User: The target is limonene-1,2-epoxide hydrolase from Actinomycetota, and the binder is a 70-residue minibinder.
Target sequence: MSEPHVSPEPPASSGPDPKPNPGPDSGTDTDTSSASEPRAVVRAFLTALERLDADAALALVSDDVVYQNVPLPPARGRVAVEKQLRWMLRHGTGFEARIHHLAADGPVVLTERTDVLRAGSWEAEFWVCGTFEVRDGRVVLWRDYFDWATFLAASARGAGRALFFQAAAAVAARRRNSP
Starting binder sequence: DDFGRFFDDEFERFKKNKDSLSPEELAEEMLSILSQLAKRAKDDGLSPDEYKGFIFVYEFVKLQEANADN

Predicted structure:
Amino acid sequence: MSEPHVSPEPPASSGPDPKPNPGPDSGTDTDTSSASEPRAVVRAFLTALERLDADAALALVSDDVVYQNVPLPPARGRVAVEKQLRWMLRHGTGFEARIHHLAADGPVVLTERTDVLRAGSWEAEFWVCGTFEVRDGRVVLWRDYFDWATFLAASARGAGRALFFQAAAAVAARRRNSP
Amino acid sequence: DDFGRFFDDEFERFKKNKDSLSPEELAEEMLSILSQLAKRAKDDGLSPDEYKGFIFVYEFVKLQEANADN
Repeated sequence: MSEPHVSPEPPASSGPDPKPNPGPDSGTDTDTSSASEPRAVVRAFLTALERLDADAALALVSDDVVYQNVPLPPARGRVAVEKQLRWMLRHGTGFEARIHHLAADGPVVLTERTDVLRAGSWEAEFWVCGTFEVRDGRVVLWRDYFDWATFLAASARGAGRALFFQAAAAVAARRRNSP
Repeated sequence: DDFGRFFDDEFERFKKNKDSLSPEELAEEMLSILSQLAKRAKDDGLSPDEYKGFIFVYEFVKLQEANADN
């Protein structure tokens, strides 16, 4: 086939010919159908937190919301949750929720994430699994599960690399002295 | 390096025991460790940016602990 005009084509047309959207097992991809769909609400809520936009985040929670970091006691109700979120977003300088997996079972959304907390130059990164429940386009449950020892270690690493180098050196020295 | 050894000792004790703690005990252990880390880091000459995260996490845990009163 002799193709003399290999030049870039005109503006992108809609003409991609891919098949219809893949089935549910290809990932959660149908949230464009409703802004109140549970996955879309959870993504919007986490995005508001990443923007440090407390008002936007709180607009997506219900009056009876529950926020918990297991196994510590939950904050129950908008007043308690607002206090915690506003404190975090006022005193923190960054938040990321890198979603690895997000799946819905009716109103319940299960997430696997790597979260990052920032305060000035301090940064702590940790793996977390969270369960959300959405009702009427609003979060009624945000329950996170993570290992608190891992979280403490991530917090210490955020304080400085020297701390971890010294700890690693001490472990290595013990191994050398322990035939 | 006293700070690194202090952290390793506190961390290993916490890691070993945390799964046997009640939620209240877990919060209190976290608060105790974080306050000691912040104080020691400051005393050892770490900058505020290096230890303010311990204070941030301390207050975060303290807010969770306070939920038990509601």
Structures and binding outcomes here are all computed; none has been measured. In the first trial, the binder takes M30→L + Q64→S. Would that variant be preferred over the parent sequence for engaging the target?

Expert: M30, on the binder's helix 2, rests on the target's W148. Q64, on helix 3, hydrogen-bonds to the target's N69 and Q84 and lies against L72. The prediction is no: the parent sequence binds better and stays in place. L30 still reaches W148, but S64 only grazes P73 and Q84. Serine's shorter side chain probably can't replace glutamine's reach, though the two substitutions came together and the loss can't be pinned on either.

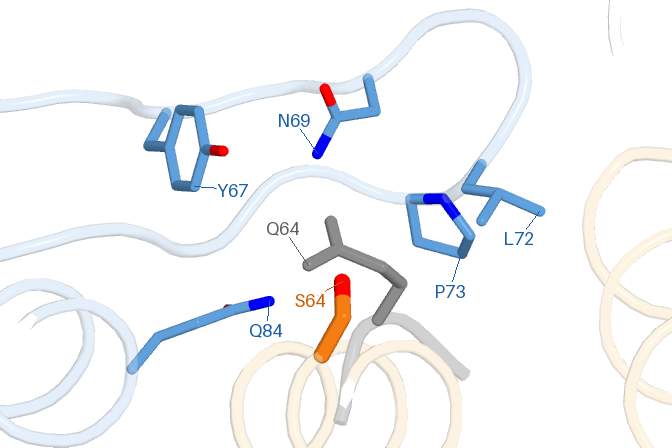
Close-up of Q64→S beside target residues Y67, N69, L72, P73 and Q84, with the old side chain in gray, the new one in orange and the target in blue. Here and below, any dashes link polar atoms that lie close in one sampled model; the description keeps to bonds found in a majority of the models.

User: Next, D1→E + F56→L on the same parent. Does the pair raise, lower or preserve binding?

Expert: D1 sits in the loop at the binder's start and has no lasting contact with the target. F56, on helix 3, lies among the target's W87, H91, G92, A119 and W122. Binding is predicted to be preserved, roughly, so the parent sequence stays. E1 still touches nothing, while L56 keeps W87 and H91 and gives up the rest. Leucine is also greasy, which may be why the smaller contact costs so little.

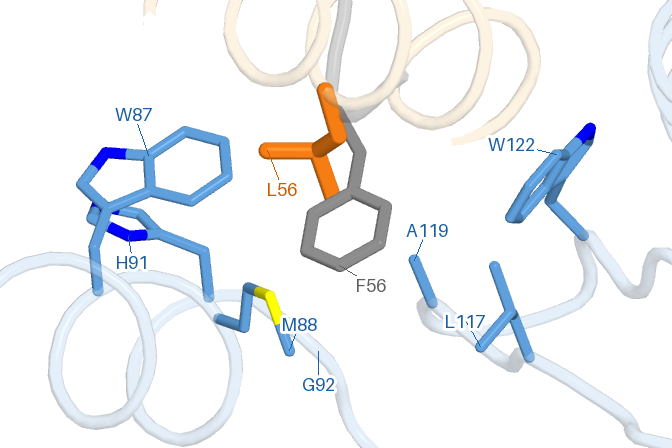
Close-up of F56→L beside target residues W87, M88, H91, G92, L117, A119 and W122.

User: Now F54→L + V57→M, both on helix 3. Would this variant bind the target more weakly than the parent sequence, or more strongly?

Expert: F54 lies against the target's S155, A156 and A159, and V57 against W122 and F151. The variant is predicted to bind more strongly, and it becomes the new parent sequence. L54 stays on S155 and A156, and its backbone now hydrogen-bonds with the backbone of S155. M57 leaves W122 but touches F151 and S155. Nearby, the binder's L46 reaches A162. A plausible reading is that these slimmer or more flexible nonpolar side chains settle better on this surface, but the trial doesn't separate one from the other.

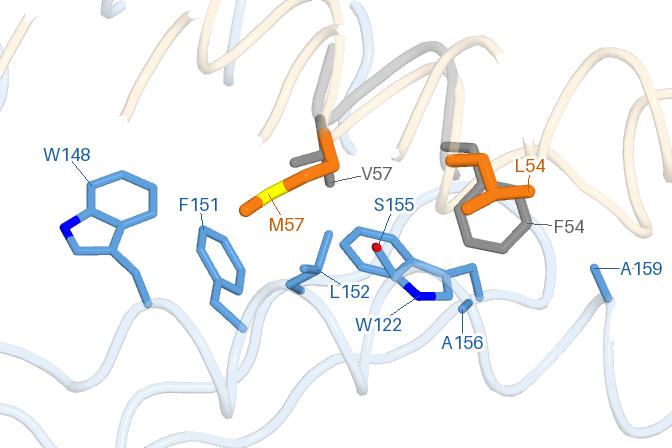
Close-up of F54→L + V57→M beside target residues W122, W148, F151, L152, S155, A156 and A159.

User: On that new parent, F11→V is tried alone. How does it alter the interaction with the target?

Expert: F11 is on helix 1, lying across the target's A149, L152 and A153. The interaction is predicted to be diminished, so the parent sequence is kept. V11 touches only A153. Since this is a single substitution, the effect belongs to position 11: valine is probably too small to cover the nonpolar patch that phenylalanine's ring covers.

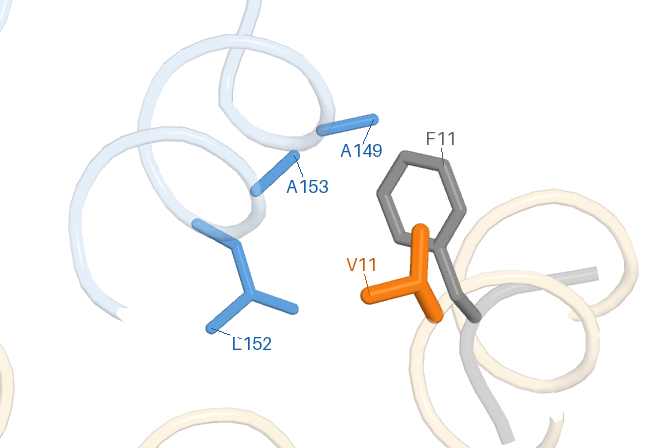
Close-up of F11→V beside target residues A149, L152 and A153.

User: What about G53→Y + F56→L, both on helix 3? Would they disrupt binding?

Expert: G53 only brushes the target's W122 and S155. F56 in this parent contacts W87, H91, A119 and W122. Yes, the model expects weaker binding, and the parent sequence stands. Y53 does gain contact with A119 and W122, and L56 keeps W87 and H91. But the neighboring D49 loses its hydrogen bonds to S121, and K52 comes away from A119. The bulky tyrosine may be crowding its neighbors. F56→L was roughly neutral in its earlier pairing, which turns suspicion toward Y53 without proving it.

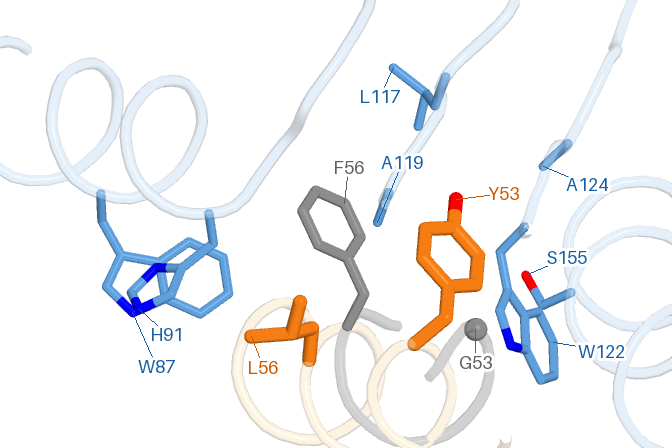
Close-up of G53→Y + F56→L beside target residues W87, H91, L117, A119, W122, A124 and S155.

User: Then K18→V + L34→I. What happens to binding in this variant?

Expert: K18, on helix 1, forms a salt bridge with the target's D147 and also lies along A149. L34, on helix 2, rests on L152. Binding is predicted to go down, leaving the parent sequence unchanged. V18 has no lasting contact with the target, and I34 only skims L152. The likelier cost is the lost charge pairing, because valine can't answer the negative charge of D147. Still, the two substitutions weren't tested apart.

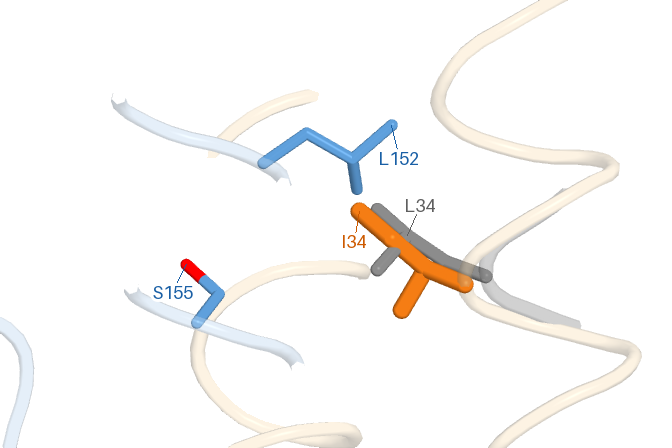
Close-up of L34→I beside target residues L152 and S155.

User: F3→W comes next, alone, near the start of helix 1. Would it be preferred over the parent sequence?

Expert: F3 touches the target's A159 and L163. The prediction favors neither: the two bind about equally, and the parent sequence is retained. W3 spreads further, meeting A156 and G160 as well as A159 and L163. More contact doesn't bring a better prediction here. Perhaps phenylalanine already supplies most of what this nonpolar spot can use, and both are large aromatic residues.

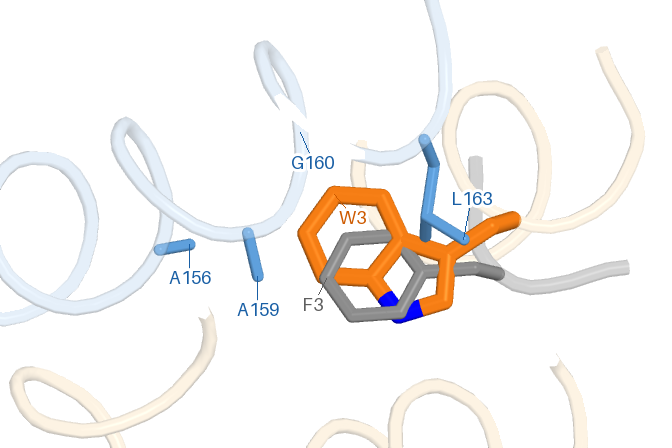
Close-up of F3→W beside target residues A156, A159, G160 and L163.

User: Does F11→I + E50→I raise, lower or preserve binding?

Expert: F11 covers the target's A149, L152 and A153. E50, on helix 3, has a backbone-to-backbone hydrogen bond with A159 and lies against A162. The pair is predicted to lower binding, so the parent sequence remains. I11 keeps only L152. I50 touches A162 and L163 but no longer has the backbone hydrogen bond, and the whole binder shifts on the target. At position 11 this agrees with the valine result: a smaller, non-aromatic side chain probably covers too little. How much E50→I adds is unknown.

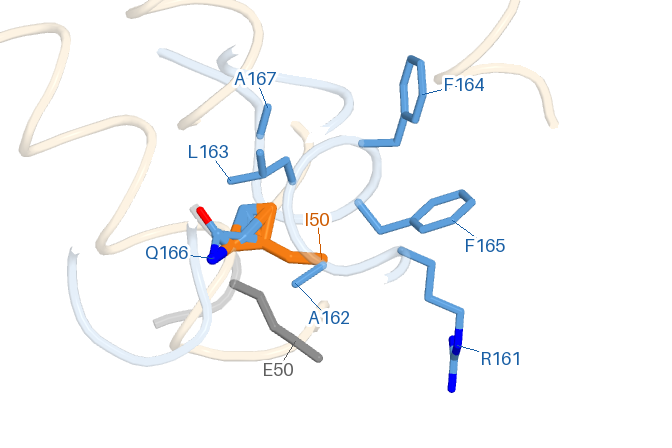
Close-up of E50→I beside target residues R161, A162, L163, F164, F165, Q166 and A167.

User: Take K15→V + F56→Q. Weaker than the parent sequence, or stronger?

Expert: K15, on helix 1, lies along the target's A149, and F56 contacts W87, H91, A119 and W122. Probably neither: the computed binding is about equal, and the parent sequence is kept. V15 barely meets A149, and Q56 holds on to W87 alone. Position 56 thus appears forgiving, since even a polar side chain there comes with no clear loss. The contacts don't fully explain why, although D49's backbone gains a hydrogen bond with the backbone of S121, which may compensate.

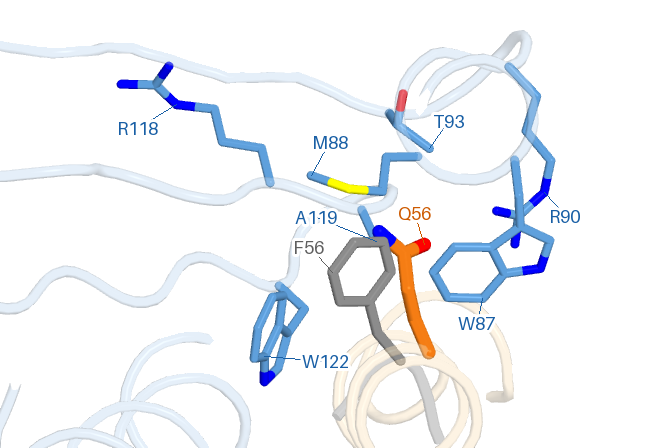
Close-up of F56→Q beside target residues W87, M88, R90, T93, R118, A119 and W122.

User: How does L26→R, a single substitution on helix 2, alter the interaction?

Expert: L26 sits against the target's P71 and L72. The interaction is predicted to be greatly diminished, one of the large effects, and the parent sequence stays. R26 still touches P71 but loses L72. The binder also shifts, and on helix 1 F7 comes off A156 while F11 comes off L152 and A153. The likely reason is that a long, positively charged side chain is a poor match for a nonpolar spot that leucine fills comfortably.

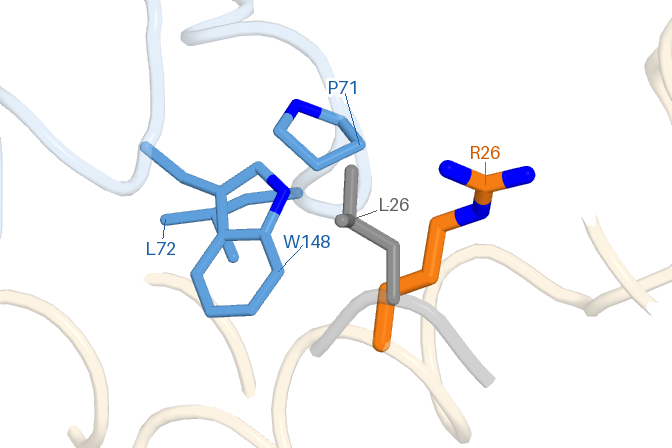
Close-up of L26→R beside target residues P71, L72 and W148.

User: Would D49→A + Q64→T, both on helix 3, disrupt binding?

Expert: D49 hydrogen-bonds to the target's S121, through both its side chain and its backbone. Q64 hydrogen-bonds to N69 and lies against L72. No, binding looks undisturbed in the prediction, at about the parent's level, and the parent sequence is kept. A49 merely grazes S121. T64 stays on L72 and hydrogen-bonds to Q84 in place of N69. Threonine can make both polar and nonpolar contacts, which may be why it serves at 64. The D49 hydrogen bonds, at least in this pairing, seem dispensable.

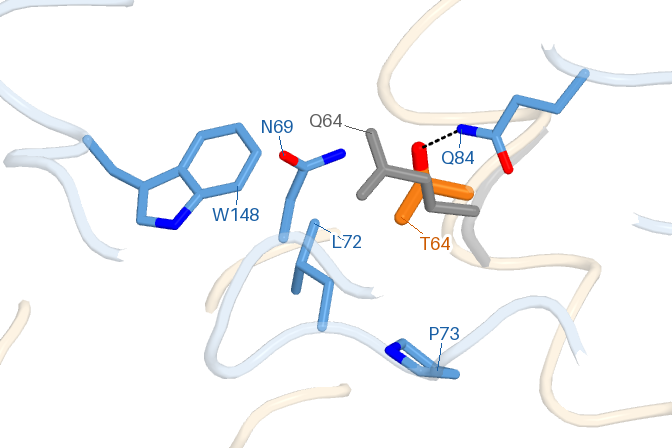
Close-up of Q64→T beside target residues N69, L72, P73, Q84 and W148.

User: What happens to binding with K18→R + K52→P?

Expert: K18 pairs with the target's D147 and lies along A149, while K52, on helix 3, rests on A119. Binding is predicted to go down, and the parent sequence remains. R18 keeps the salt bridge but leaves A149. P52 only skims A119, S121 and W122, and D49 loses its hydrogen bonds to S121. Because the charge pairing survives, the proline is the likelier culprit: it tends to disrupt a helix when placed within one. That remains an inference, as the two came together.

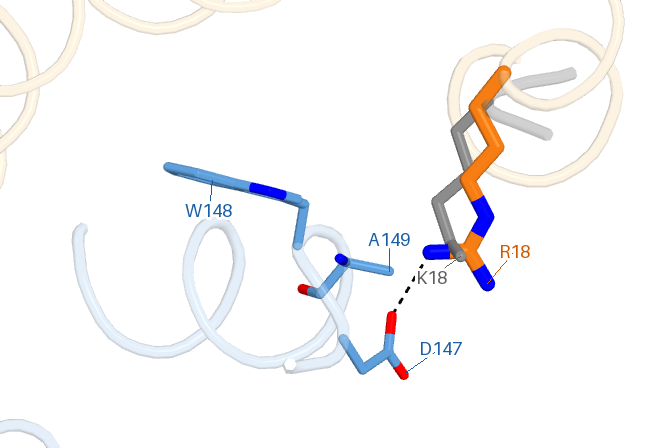
Close-up of K18→R beside target residues D147, W148 and A149.

User: A41→V is tried alone, on helix 2. Would it be preferred over the parent sequence?

Expert: A41 only just touches the target's A159. The prediction says no, the parent sequence binds better, and it is kept. V41 brushes both A159 and L163, a trivial gain. Meanwhile F3 and L46 lose A159, and F7 loses A153. The added bulk may push these neighbors out of place, so a small residue seems to suit this tight spot.

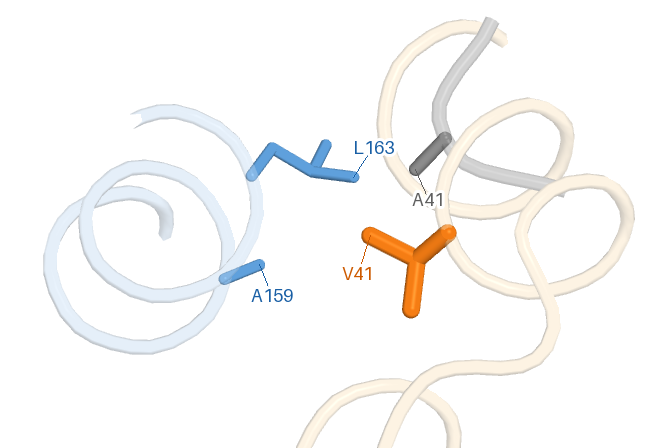
Close-up of A41→V beside target residues A159 and L163.

User: Does G45→A + D49→R raise, lower or preserve binding?

Expert: G45, in the loop before helix 3, grazes the target's Q166. D49 hydrogen-bonds to S121. The pair is predicted to lower binding, and the parent sequence stays. A45 still grazes Q166, but R49 has only a slight touch on A119, and L46 loses A159 and A162. Losing the S121 hydrogen bonds can't be the whole story, since D49→A lost them too in a variant that held level. Arginine's size and positive charge may be the added problem, though G45→A could contribute.

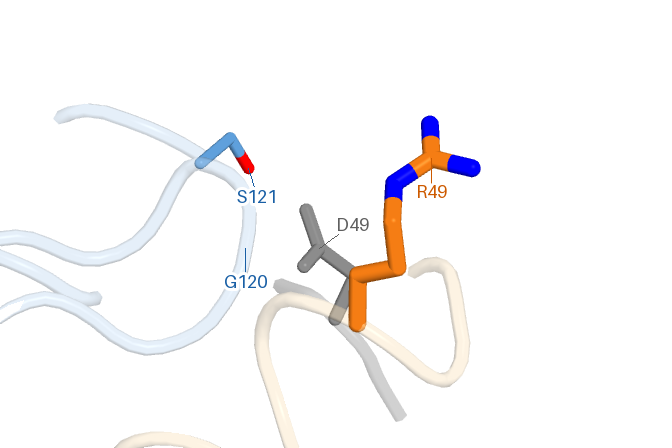
Close-up of D49→R beside target residues G120 and S121.

User: Now L63→E, alone, toward the end of helix 3. Weaker or stronger?

Expert: L63 rests on the target's W87. The variant is predicted to bind more strongly, and it becomes the new parent sequence, carrying L54, M57 and E63. E63 forms a salt bridge with K83 and lies against Q84. N67 gives up its hydrogen bond to Q84, but that doesn't outweigh the gain. The likely reason is simple: a negative side chain suits a spot beside a positively charged lysine better than a nonpolar one does.

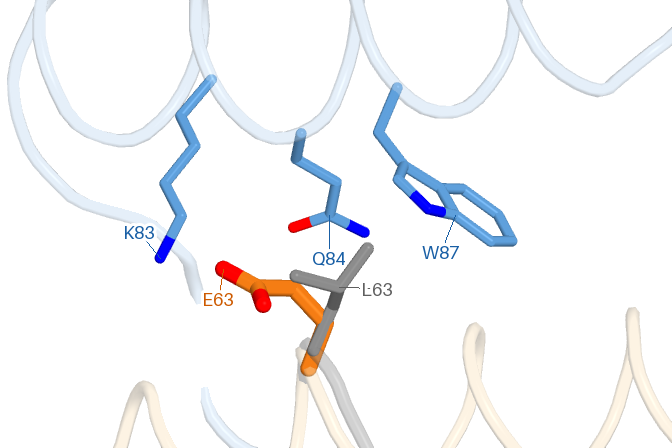
Close-up of L63→E beside target residues K83, Q84 and W87.

User: On this newer parent, how does F11→V + F60→L alter the interaction?

Expert: F11 covers the target's A149, L152 and A153. F60, on helix 3, reaches N69, M88, W148 and F151. The interaction is predicted to be greatly diminished, so the parent sequence is retained. V11 keeps L152 and A153, while L60 touches W87 and M88 but loses N69, W148 and F151. F11→V alone already looked weaker on the earlier parent. The larger drop here suggests that trading the ring at 60 for leucine adds harm, though F60→L was never tried by itself.

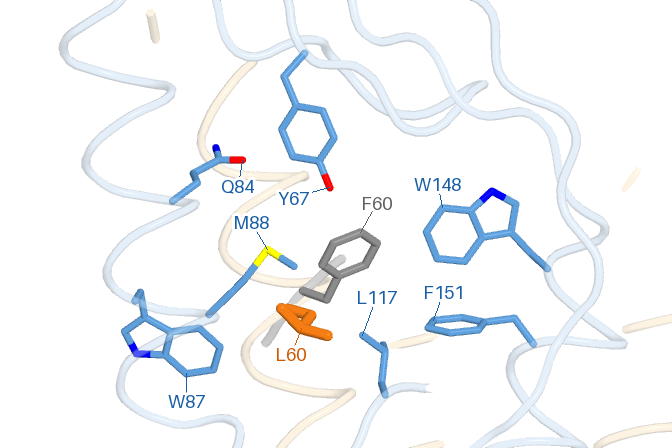
Close-up of F60→L beside target residues Y67, Q84, W87, M88, L117, W148 and F151.

User: And E59→G, alone, in the middle of helix 3. Would it disrupt binding?

Expert: E59 lies against the target's W87. Yes, the prediction is weaker binding, and the parent sequence holds. G59 scarcely meets W87, and M57 loses W148 and L152. Glycine has no side chain to offer and makes a helix more flexible, which may loosen the residues around it.

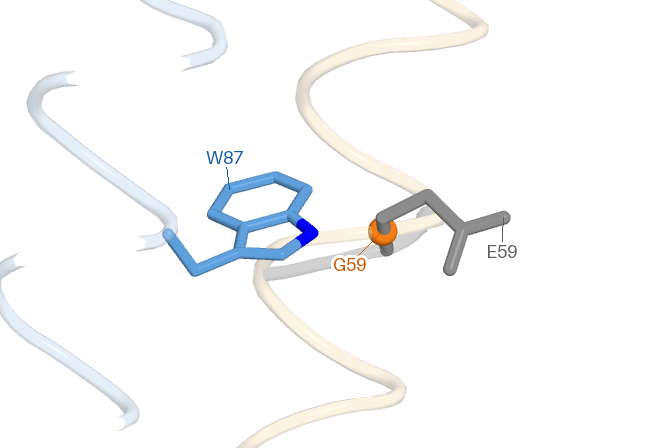
Close-up of E59→G beside target residue W87.

User: Which sequence is the overall best, then?

Expert: It is the starting sequence with F54→L, V57→M and L63→E, and it is predicted to bind better than the start.
Best binder sequence: DDFGRFFDDEFERFKKNKDSLSPEELAEEMLSILSQLAKRAKDDGLSPDEYKGLIFMYEFVKEQEANADN

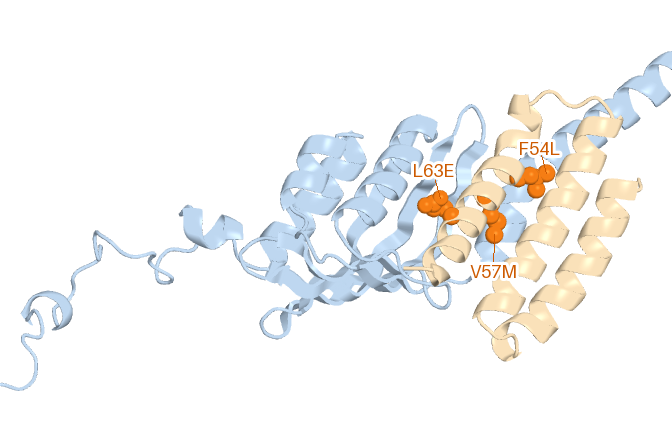
The whole final complex, with the target in pale blue, the binder in pale orange and the side chains that differ from the start shown as orange spheres.

User: What does this target want from a binder?

Expert: The predictions favor a largely nonpolar face with a few well-placed charges. On helix 1, position 11 wants a large aromatic side chain against A149, L152 and A153: valine alone looked weaker, and isoleucine did no better in its pairing. Position 3 accepts phenylalanine or tryptophan. K18 faces D147, so a positive charge makes sense there, but both trials at that position carried a second substitution.

On helix 2, position 26 should stay nonpolar beside P71 and L72, and arginine is the clearest thing to avoid. Position 41 should stay small.

On helix 3, leucine at 54 and methionine at 57 are favored as a pair, glutamate at 63 suits K83, and glutamate at 59 is better kept than replaced by glycine. Phenylalanine at 60 is probably worth keeping. Position 56 tolerates change, and position 64 seems to accept threonine, while serine fared worse alongside M30→L. Position 49 appears to tolerate alanine but perhaps not arginine. Proline at 52 and tyrosine at 53 are best treated with caution, since each appeared only in a weaker pair.